# Nanobody design against a glutamine amidotransferase domain-containing protein

The starting design is a nanobody (VHH) that sits against loops and strands of a glutamine amidotransferase domain-containing protein, using all three CDRs. Its structures and all the binding effects described here are computed, and only experiments could confirm them.

Target sequence: MKNIIIINNNLDKNNLKFVKPLMKVVRCPEIHYAEITPEILEDYHGIILSGTPLSDIDAVKRNTPYYQWLKDTDKAVLGICAGHQIIAKIFGSRIIHRKEKHVGMCEVFVDDPHPILNGCSNSFIVYHLHMDVVALPKIFNLLVYSHDQEVELMKHQSKPIWGVQFHPERTKKGRLILHNFIQLV

Starting nanobody: QVQLQESGGGLVQAGGSLRLSCAASGGTRNIGVMAWFRQAPGKAREFAAGIIRRTDETDYEDSVKGRFTISRDNAKNTMYLQMNSLKPEDTAVYYCAAQPAGAISFPRDESDVDYWGKGTQVTVSS

Structure prediction before any mutation:
Amino acid sequence: MKNIIIINNNLDKNNLKFVKPLMKVVRCPEIHYAEITPEILEDYHGIILSGTPLSDIDAVKRNTPYYQWLKDTDKAVLGICAGHQIIAKIFGSRIIHRKEKHVGMCEVFVDDPHPILNGCSNSFIVYHLHMDVVALPKIFNLLVYSHDQEVELMKHQSKPIWGVQFHPERTKKGRLILHNFIQLV
Amino acid sequence: QVQLQESGGGLVQAGGSLRLSCAASGGTRNIGVMAWFRQAPGKAREFAAGIIRRTDETDYEDSVKGRFTISRDNAKNTMYLQMNSLKPEDTAVYYCAAQPAGAISFPRDESDVDYWGKGTQVTVSS
Repeated sequence: MKNIIIINNNLDKNNLKFVKPLMKVVRCPEIHYAEITPEILEDYHGIILSGTPLSDIDAVKRNTPYYQWLKDTDKAVLGICAGHQIIAKIFGSRIIHRKEKHVGMCEVFVDDPHPILNGCSNSFIVYHLHMDVVALPKIFNLLVYSHDQEVELMKHQSKPIWGVQFHPERTKKGRLILHNFIQLV
Repeated sequence: QVQLQESGGGLVQAGGSLRLSCAASGGTRNIGVMAWFRQAPGKAREFAAGIIRRTDETDYEDSVKGRFTISRDNAKNTMYLQMNSLKPEDTAVYYCAAQPAGAISFPRDESDVDYWGKGTQVTVSS
């Protein structure tokens, strides 16, 4: 049995708004980003980085310093929304600030098939809740993109590290992607 | 990793034409924007023309607009710069440049570029 943990990126460690829906799908414990230690992470094979609310405009800048261990980890990692952006920053890419909010259902397109997308069609519906987007890090491959040419799902070229801009727990195909991540742990 | 290789440079008389090619390899689907920069003697590398991979939208520096045409061939992963009505002031090293997926605006200067080719010399004699 593979052990998975969710890292809660919300400022208030008692705020589980973006974590509880993930816990219902993945059925794993959570820990606050500021409480991570190497000893705690040793007990887990897979790690999910949560999203944050749109109103938390500092989440990525504030939280990124706690994730330097991503550079050297061999564990499976999935970063969601803010977590996706943290991964992009850790691996040397830039966050692109947009003026318009992206909220609601949106169609996305598979650029490169991968086992994390097993059971997904060439296009599918996801749920957006973000303003900022990422430029693809040099050592990542693009897997899924939007009409606006945004990076929707990316994978580290050699490590089991994925980033997803949409909120996979909110849609049928998104929950399938979460299941596929669990199987890849 | 994305790699870029230019070809087609050379010596040409004023009023003549050249076609530059840039072959991309090493994960070309990870490229969002391709561009040509040029560096005249004693100057910084400056944007000349760009193309967005998925939309084919193009942009040109004012001094080359109407004379240069950027295009690409998806099957060959190759970008082209057709240069017509060449002038001595077009003399420069021409660099193929690229930005990753997710970068959907043209690079404004060399600090906006993530991948560079080695450059190819274009010399326009009077």

Numbering runs sequentially along each chain and follows no antibody scheme. In CDR1, R29 forms a salt bridge with target D111 and rests on D112, while N30 lies against target L136 and hydrogen bonds to N141 and the L142 backbone. In CDR2, R54 also pairs with target D111 and lies along Y145 and Q149. In CDR3, P100 and A101 cover target L136, with which A101 shares a main-chain hydrogen bond. Binder D114 pairs with target R94 and bonds through its backbone to target K138, against which binder Y115 packs.

All substitutions are in the binder. Each step is compared with the working design, the best one so far.

1. A103→S in CDR3 leaves predicted binding about the same. Alanine only grazes target R94 and I96, and serine does likewise, its hydroxyl finding no steady partner. The starting sequence remains the working design.

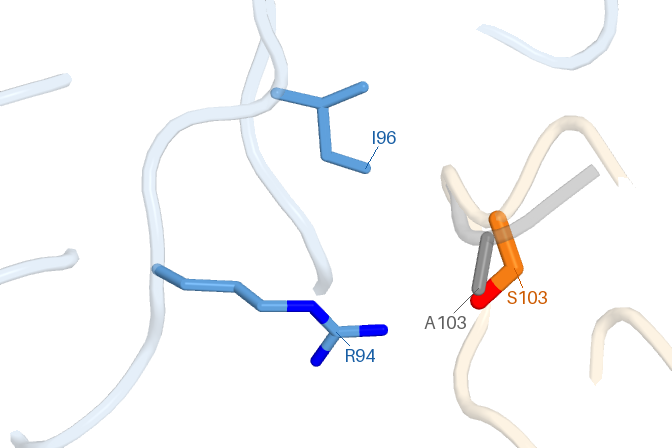
A103→S beside target R94 and I96, with the old side chain gray, the new one orange and target residues blue. Here and below, any dashes link polar atoms that lie close in one sampled model; the discussion ignores those that don't recur across predictions.

2. R29→K in CDR1 with G102→S in CDR3 gives a large predicted loss, and no reliable bound structure emerges. Lysine keeps the charge that pairs with target D111 but lacks arginine's broad hydrogen-bonding head. Serine adds bulk where glycine skims target I96, V134, A135, Q149 and V151. Either could be responsible, and neither is kept.

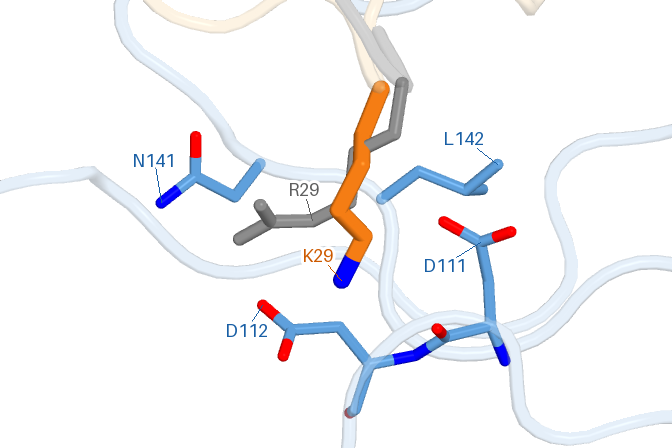
R29→K, laid onto the earlier design's pose, with target D111, D112, N141 and L142.

3. R54→M in CDR2 is predicted to impair binding. Methionine still lies along target Y145 and Q149 but cannot form the salt bridge to D111. Binder R53 takes up that pairing and binder I52 settles on Q149, while binder D114 loses its backbone bond to target K138. The neighbors apparently cannot make up for the charge at 54, so arginine stays.

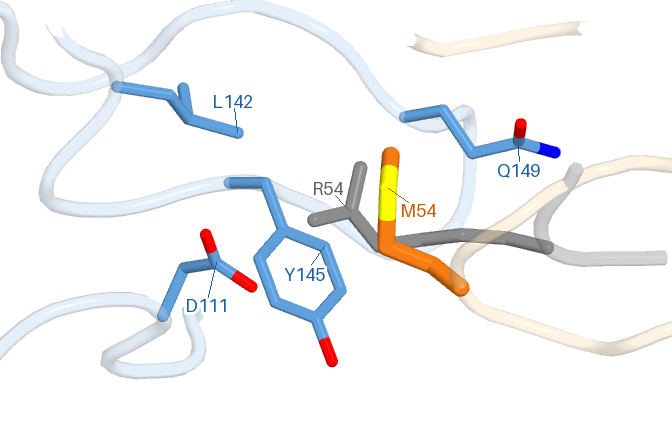
R54→M with target D111, L142, Y145 and Q149.

4. T55→K in CDR2 with Q99→L in CDR3 is predicted to improve binding. Threonine has no steady target contact, whereas the longer lysine reaches target Q149 and lies against it. Leucine gives up glutamine's faint touch on target R94 and adds no lasting contact. Lysine offers the more visible explanation, but the two are not tested separately. Both enter the working design.

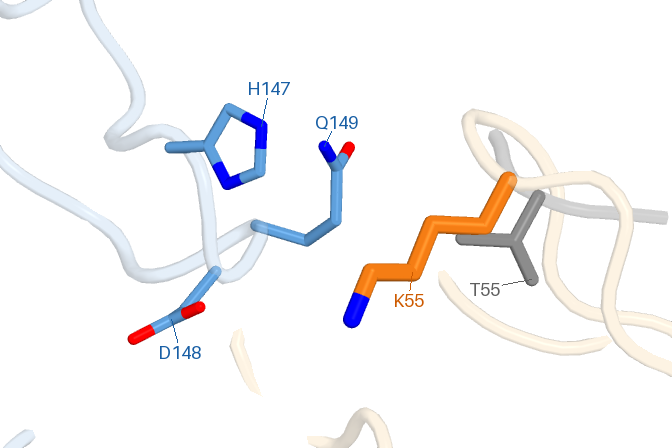
T55→K with target H147, D148 and Q149.

5. A101→R in CDR3 brings a predicted loss. Arginine keeps alanine's main-chain bond to target L136 and its packing on L136 and L142, and adds a salt bridge to D111. Meanwhile, binder R54 comes off target Y145. Binder R29 and R54 already serve D111, so another positive charge, placed beside leucines, may cost more than it returns. The substitution is dropped.

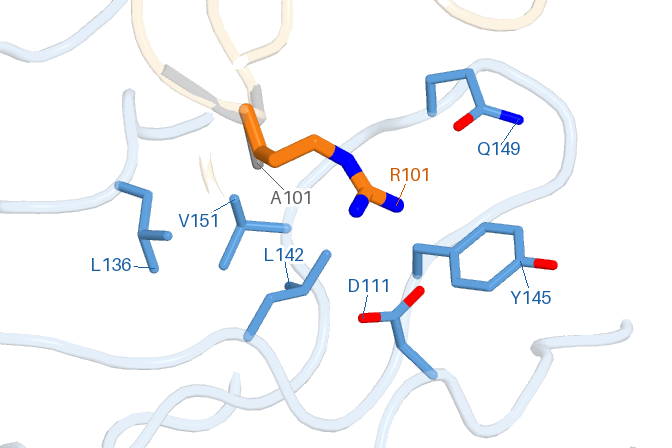
A101→R with target D111, L136, L142, Y145, Q149 and V151.

6. N30→L in CDR1 is predicted to impair binding severely, leaving no dependable pose. In the working design, asparagine rests on target L136 and hydrogen bonds to N141 and the backbones of F140 and L142. Leucine is similar in size but has no amide, so it probably leaves the polar groups along this strand without a partner. N30 is retained.

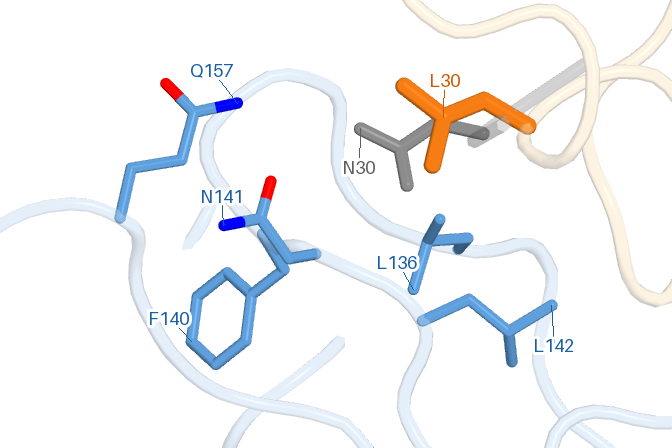
N30→L with target L136, F140, N141, L142 and Q157.

7. K55→Q in CDR2, with P100→Y, A101→V and D114→E in CDR3, produces a large predicted loss. The model cannot place this variant with confidence. The original residues contact target Q149, L136, L142 and R94, so much of the interface changes at once. Tyrosine and branched valine could distort the loop over L136, and the longer glutamate could misalign the salt bridge to R94. No single cause can be assigned, and none is kept.

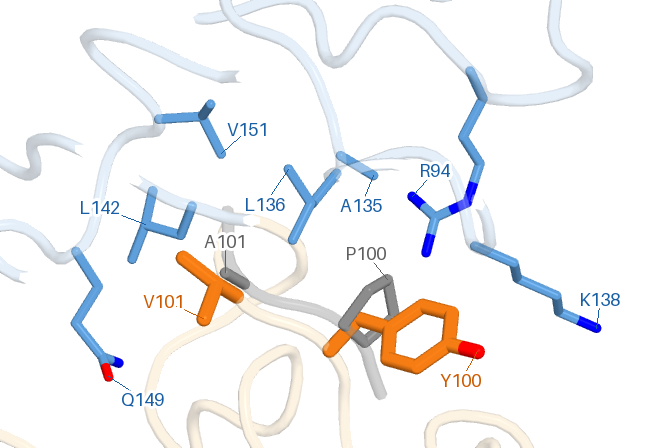
A101→V and P100→Y with target R94, A135, L136, K138, L142, Q149 and V151.

8. A101→L, G102→M, D114→Q and Y115→Q, all in CDR3, are together predicted to impair binding greatly. No trustworthy complex results. The glutamines remove the charge facing target R94 and the ring against target K138. Leucine enlarges the residue on target L136 and L142, and methionine puts a long side chain where glycine has none. Their effects cannot be separated, and the set is discarded.

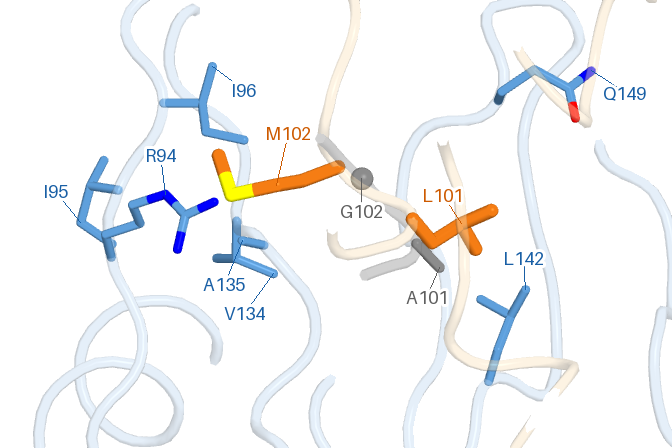
G102→M and A101→L, laid onto the earlier design's pose, with target R94, I95, I96, V134, A135, L142 and Q149.

9. For P100→I with D114→N in CDR3, the predicted loss is large and the bound position uncertain. Isoleucine is hydrophobic enough for target L136 but lacks the ring with which proline restrains the backbone. Asparagine keeps aspartate's shape without the charge that pairs with target R94. Either may matter, and the working design is unchanged.

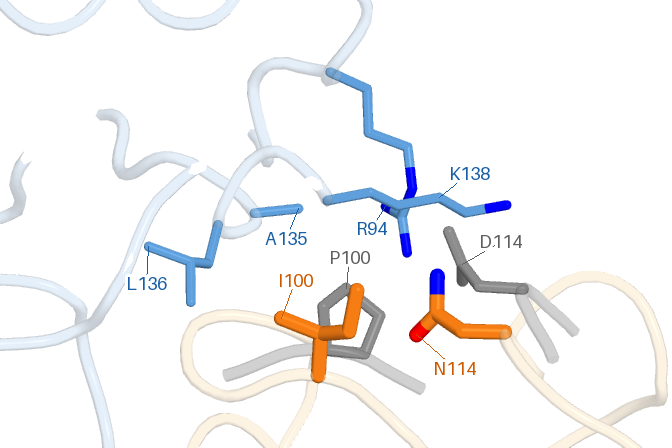
P100→I and D114→N with target R94, A135, L136 and K138.

10. N30→G in CDR1, R53→L in CDR2, and G102→V and Y115→L in CDR3 are predicted to impair binding sharply. No convincing pose is found. Binder R53 has no steady contact to lose, but glycine at 30 removes the amide that bonds to the target strand. Valine may crowd the surface around target V134 and A135, and leucine replaces the ring on target K138. The result fits step 6 without isolating a cause, and all are rejected.

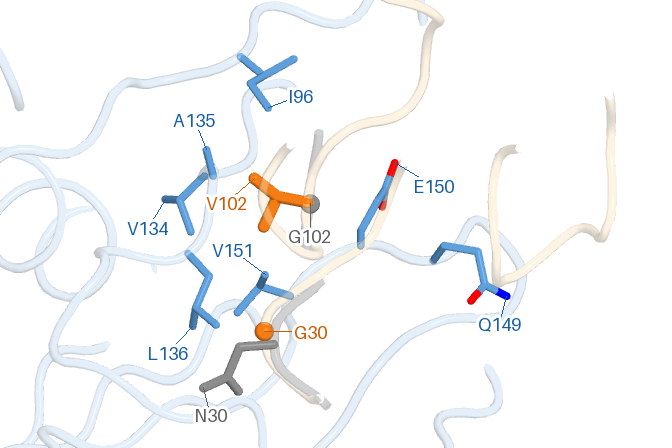
G102→V and N30→G, laid onto the earlier design's pose, with target I96, V134, A135, L136, Q149, E150 and V151.

11. D114→S with Y115→F in CDR3 gives a predicted loss. Serine forfeits the salt bridge to target R94 and merely brushes K138, while phenylalanine packs against K138 as tyrosine does. The missing charge is the likelier cause, although the missing tyrosine hydroxyl may contribute. Neither is carried forward.

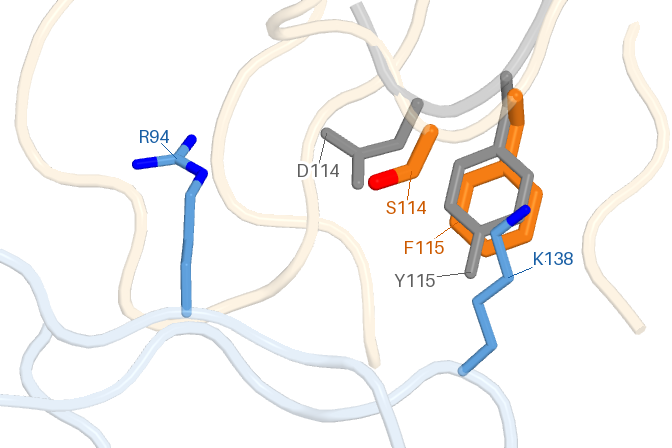
D114→S and Y115→F with target R94 and K138.

12. G102→A in CDR3 causes a large predicted loss on its own, with no reliable pose. Glycine only lightly touches target I96, V134, A135, Q149, E150 and V151. Since one added methyl is so disruptive, the position probably has no spare room or needs a backbone conformation that favors glycine. This could also account for steps 2, 8 and 10, so those say little about their other substitutions. G102 stays.

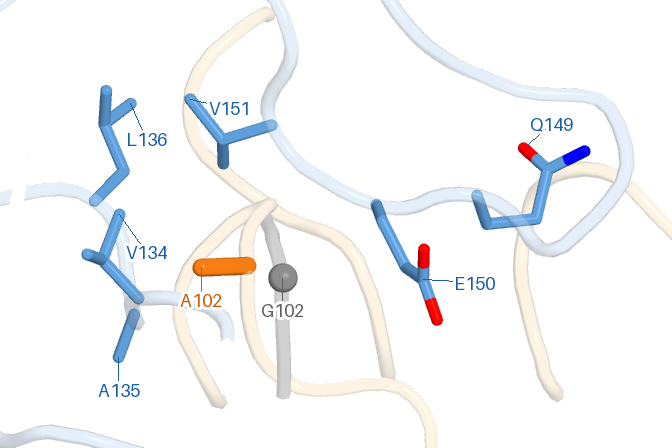
G102→A, laid onto the earlier design's pose, with target V134, A135, L136, Q149, E150 and V151.

13. A103→V in CDR3 yields a predicted gain. Valine keeps alanine's light contact with target R94 and I96 and extends it to A135. These touches are too faint to explain much, but added nonpolar surface may suit this patch, where polar serine made no real difference. V103 joins the working design.

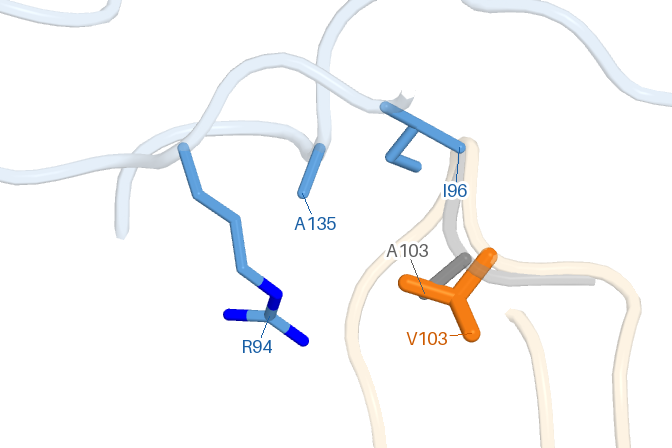
A103→V with target R94, I96 and A135.

14. I52→R and D56→P in CDR2, with A101→F and D109→E in CDR3, are predicted to improve binding. Phenylalanine preserves the main-chain bond and packing on target L136 and spreads across L142, Y145, Q149 and E150. Binder R52 just reaches target D148 and Q149, while positions 56 and 109 make no steady contact before or after. Binder V103 settles onto target A135, and binder R54 leaves target Y145.

R54 also leaves Y145 in step 5, so that shift alone seems not to decide the outcome. A neutral ring may suit this partly hydrophobic surface better than arginine does, though its contribution is not isolated. All four substitutions enter the working design.

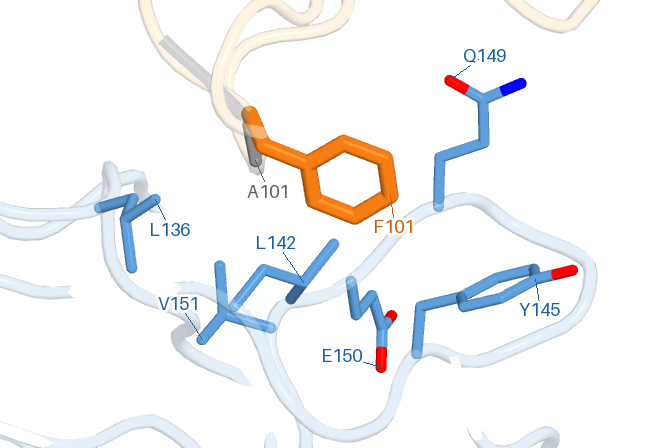
A101→F with target L136, L142, Y145, Q149, E150 and V151.

15. L99→D in CDR3 leads to a large predicted loss, and the complex can no longer be modelled with confidence. Leucine has no steady target contact, so the contacts do not explain this. Both glutamine and leucine are accommodated here, which suggests that a short, charged side chain may upset the loop itself. L99 remains.

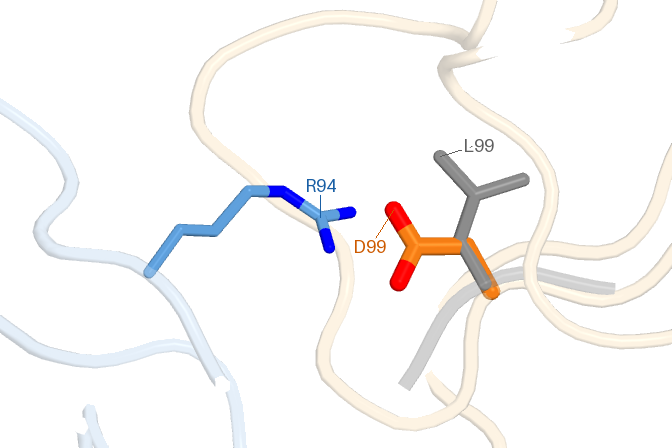
L99→D, laid onto the earlier design's pose, with target R94.

16. V33→I in CDR1 with P100→L in CDR3 is predicted to impair binding. Neither residue at 33 holds a target contact. Leucine at 100 keeps proline's packing on target L136 and adds K138, but binder V103 loses its packing on target A135. Removing proline may shift the loop, although an internal effect of I33 cannot be excluded. Both are set aside.

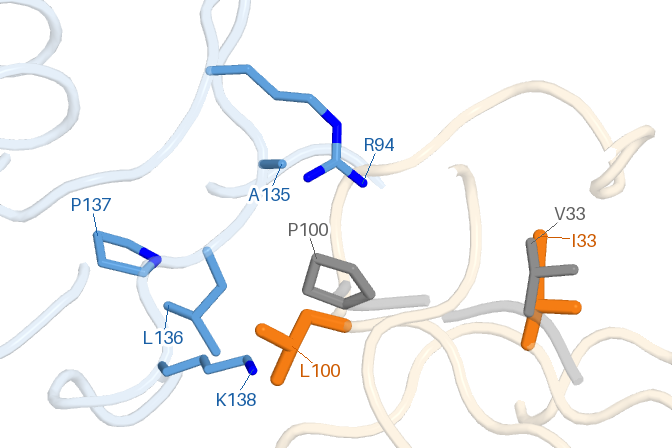
P100→L and V33→I with target R94, A135, L136, P137 and K138.

17. K55→P and E57→S in CDR2, with F101→A and I104→L in CDR3, result in a large predicted loss. Proline gives up lysine's packing on target Q149 and its hydrogen bond to the H147 backbone. Alanine keeps target L136 and E150 but uncovers L142, Y145 and Q149, and binder R54 returns to Y145. Position 57 stays clear of the target, and 104 only skims it with either residue. The reduced coverage from 55 and 101 is the likeliest explanation, and none of the four is kept.

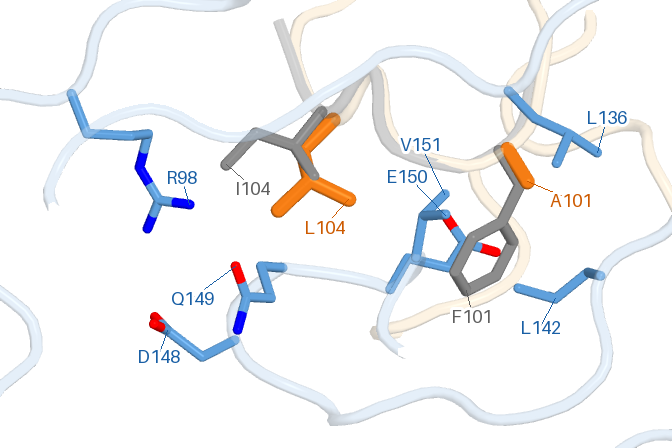
F101→A and I104→L with target R98, L136, L142, D148, Q149, E150 and V151.

The best design overall comes from step 14 and carries I52→R, T55→K, D56→P, Q99→L, A101→F, A103→V and D109→E. It shows a large predicted gain over the start and has a confidently modelled interface.

Final nanobody: QVQLQESGGGLVQAGGSLRLSCAASGGTRNIGVMAWFRQAPGKAREFAAGIRRRKPETDYEDSVKGRFTISRDNAKNTMYLQMNSLKPEDTAVYYCAALPFGVISFPREESDVDYWGKGTQVTVSS

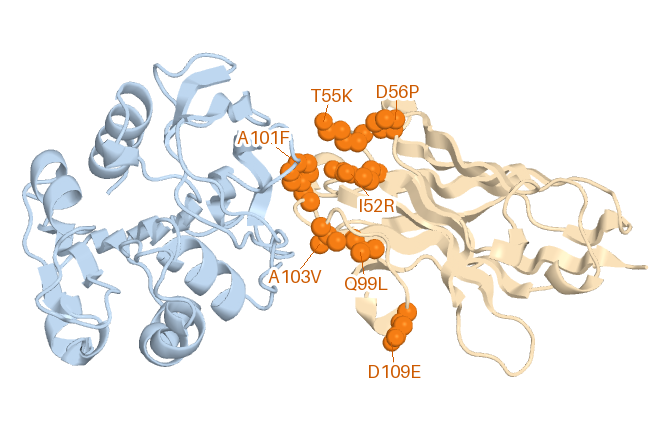
The whole final complex, with the target pale blue, the binder pale orange and the side chains that differ from the start as orange spheres.

Against this target, the predictions favor a nonpolar CDR3 center flanked by specific polar contacts. Binder P100 and F101 cover target L136, with F101 making a main-chain bond there and extending over L142, Y145, Q149 and E150. Next comes glycine at 102, then valine at 103 against target I96 and A135. Around this center, the favored partners are an asparagine amide at 30 for target N141 and the L142 backbone, and arginine at 54 for target D111.

The best design also has R29 on target D111, K55 on target H147 and Q149, D114 on target R94, and aromatic Y115 on target K138. Support for these, and for P100 and F101, comes from their contacts and from combined substitutions, so their individual weight is less certain.

The predictions argue most clearly against any side chain at 102, leucine at 30 and aspartate at 99, and also against removing the charge at 54 or placing arginine at 101. They favor broader neutral packing with the existing polar pairs preserved, and they show that a position with little target contact can still tolerate very little change.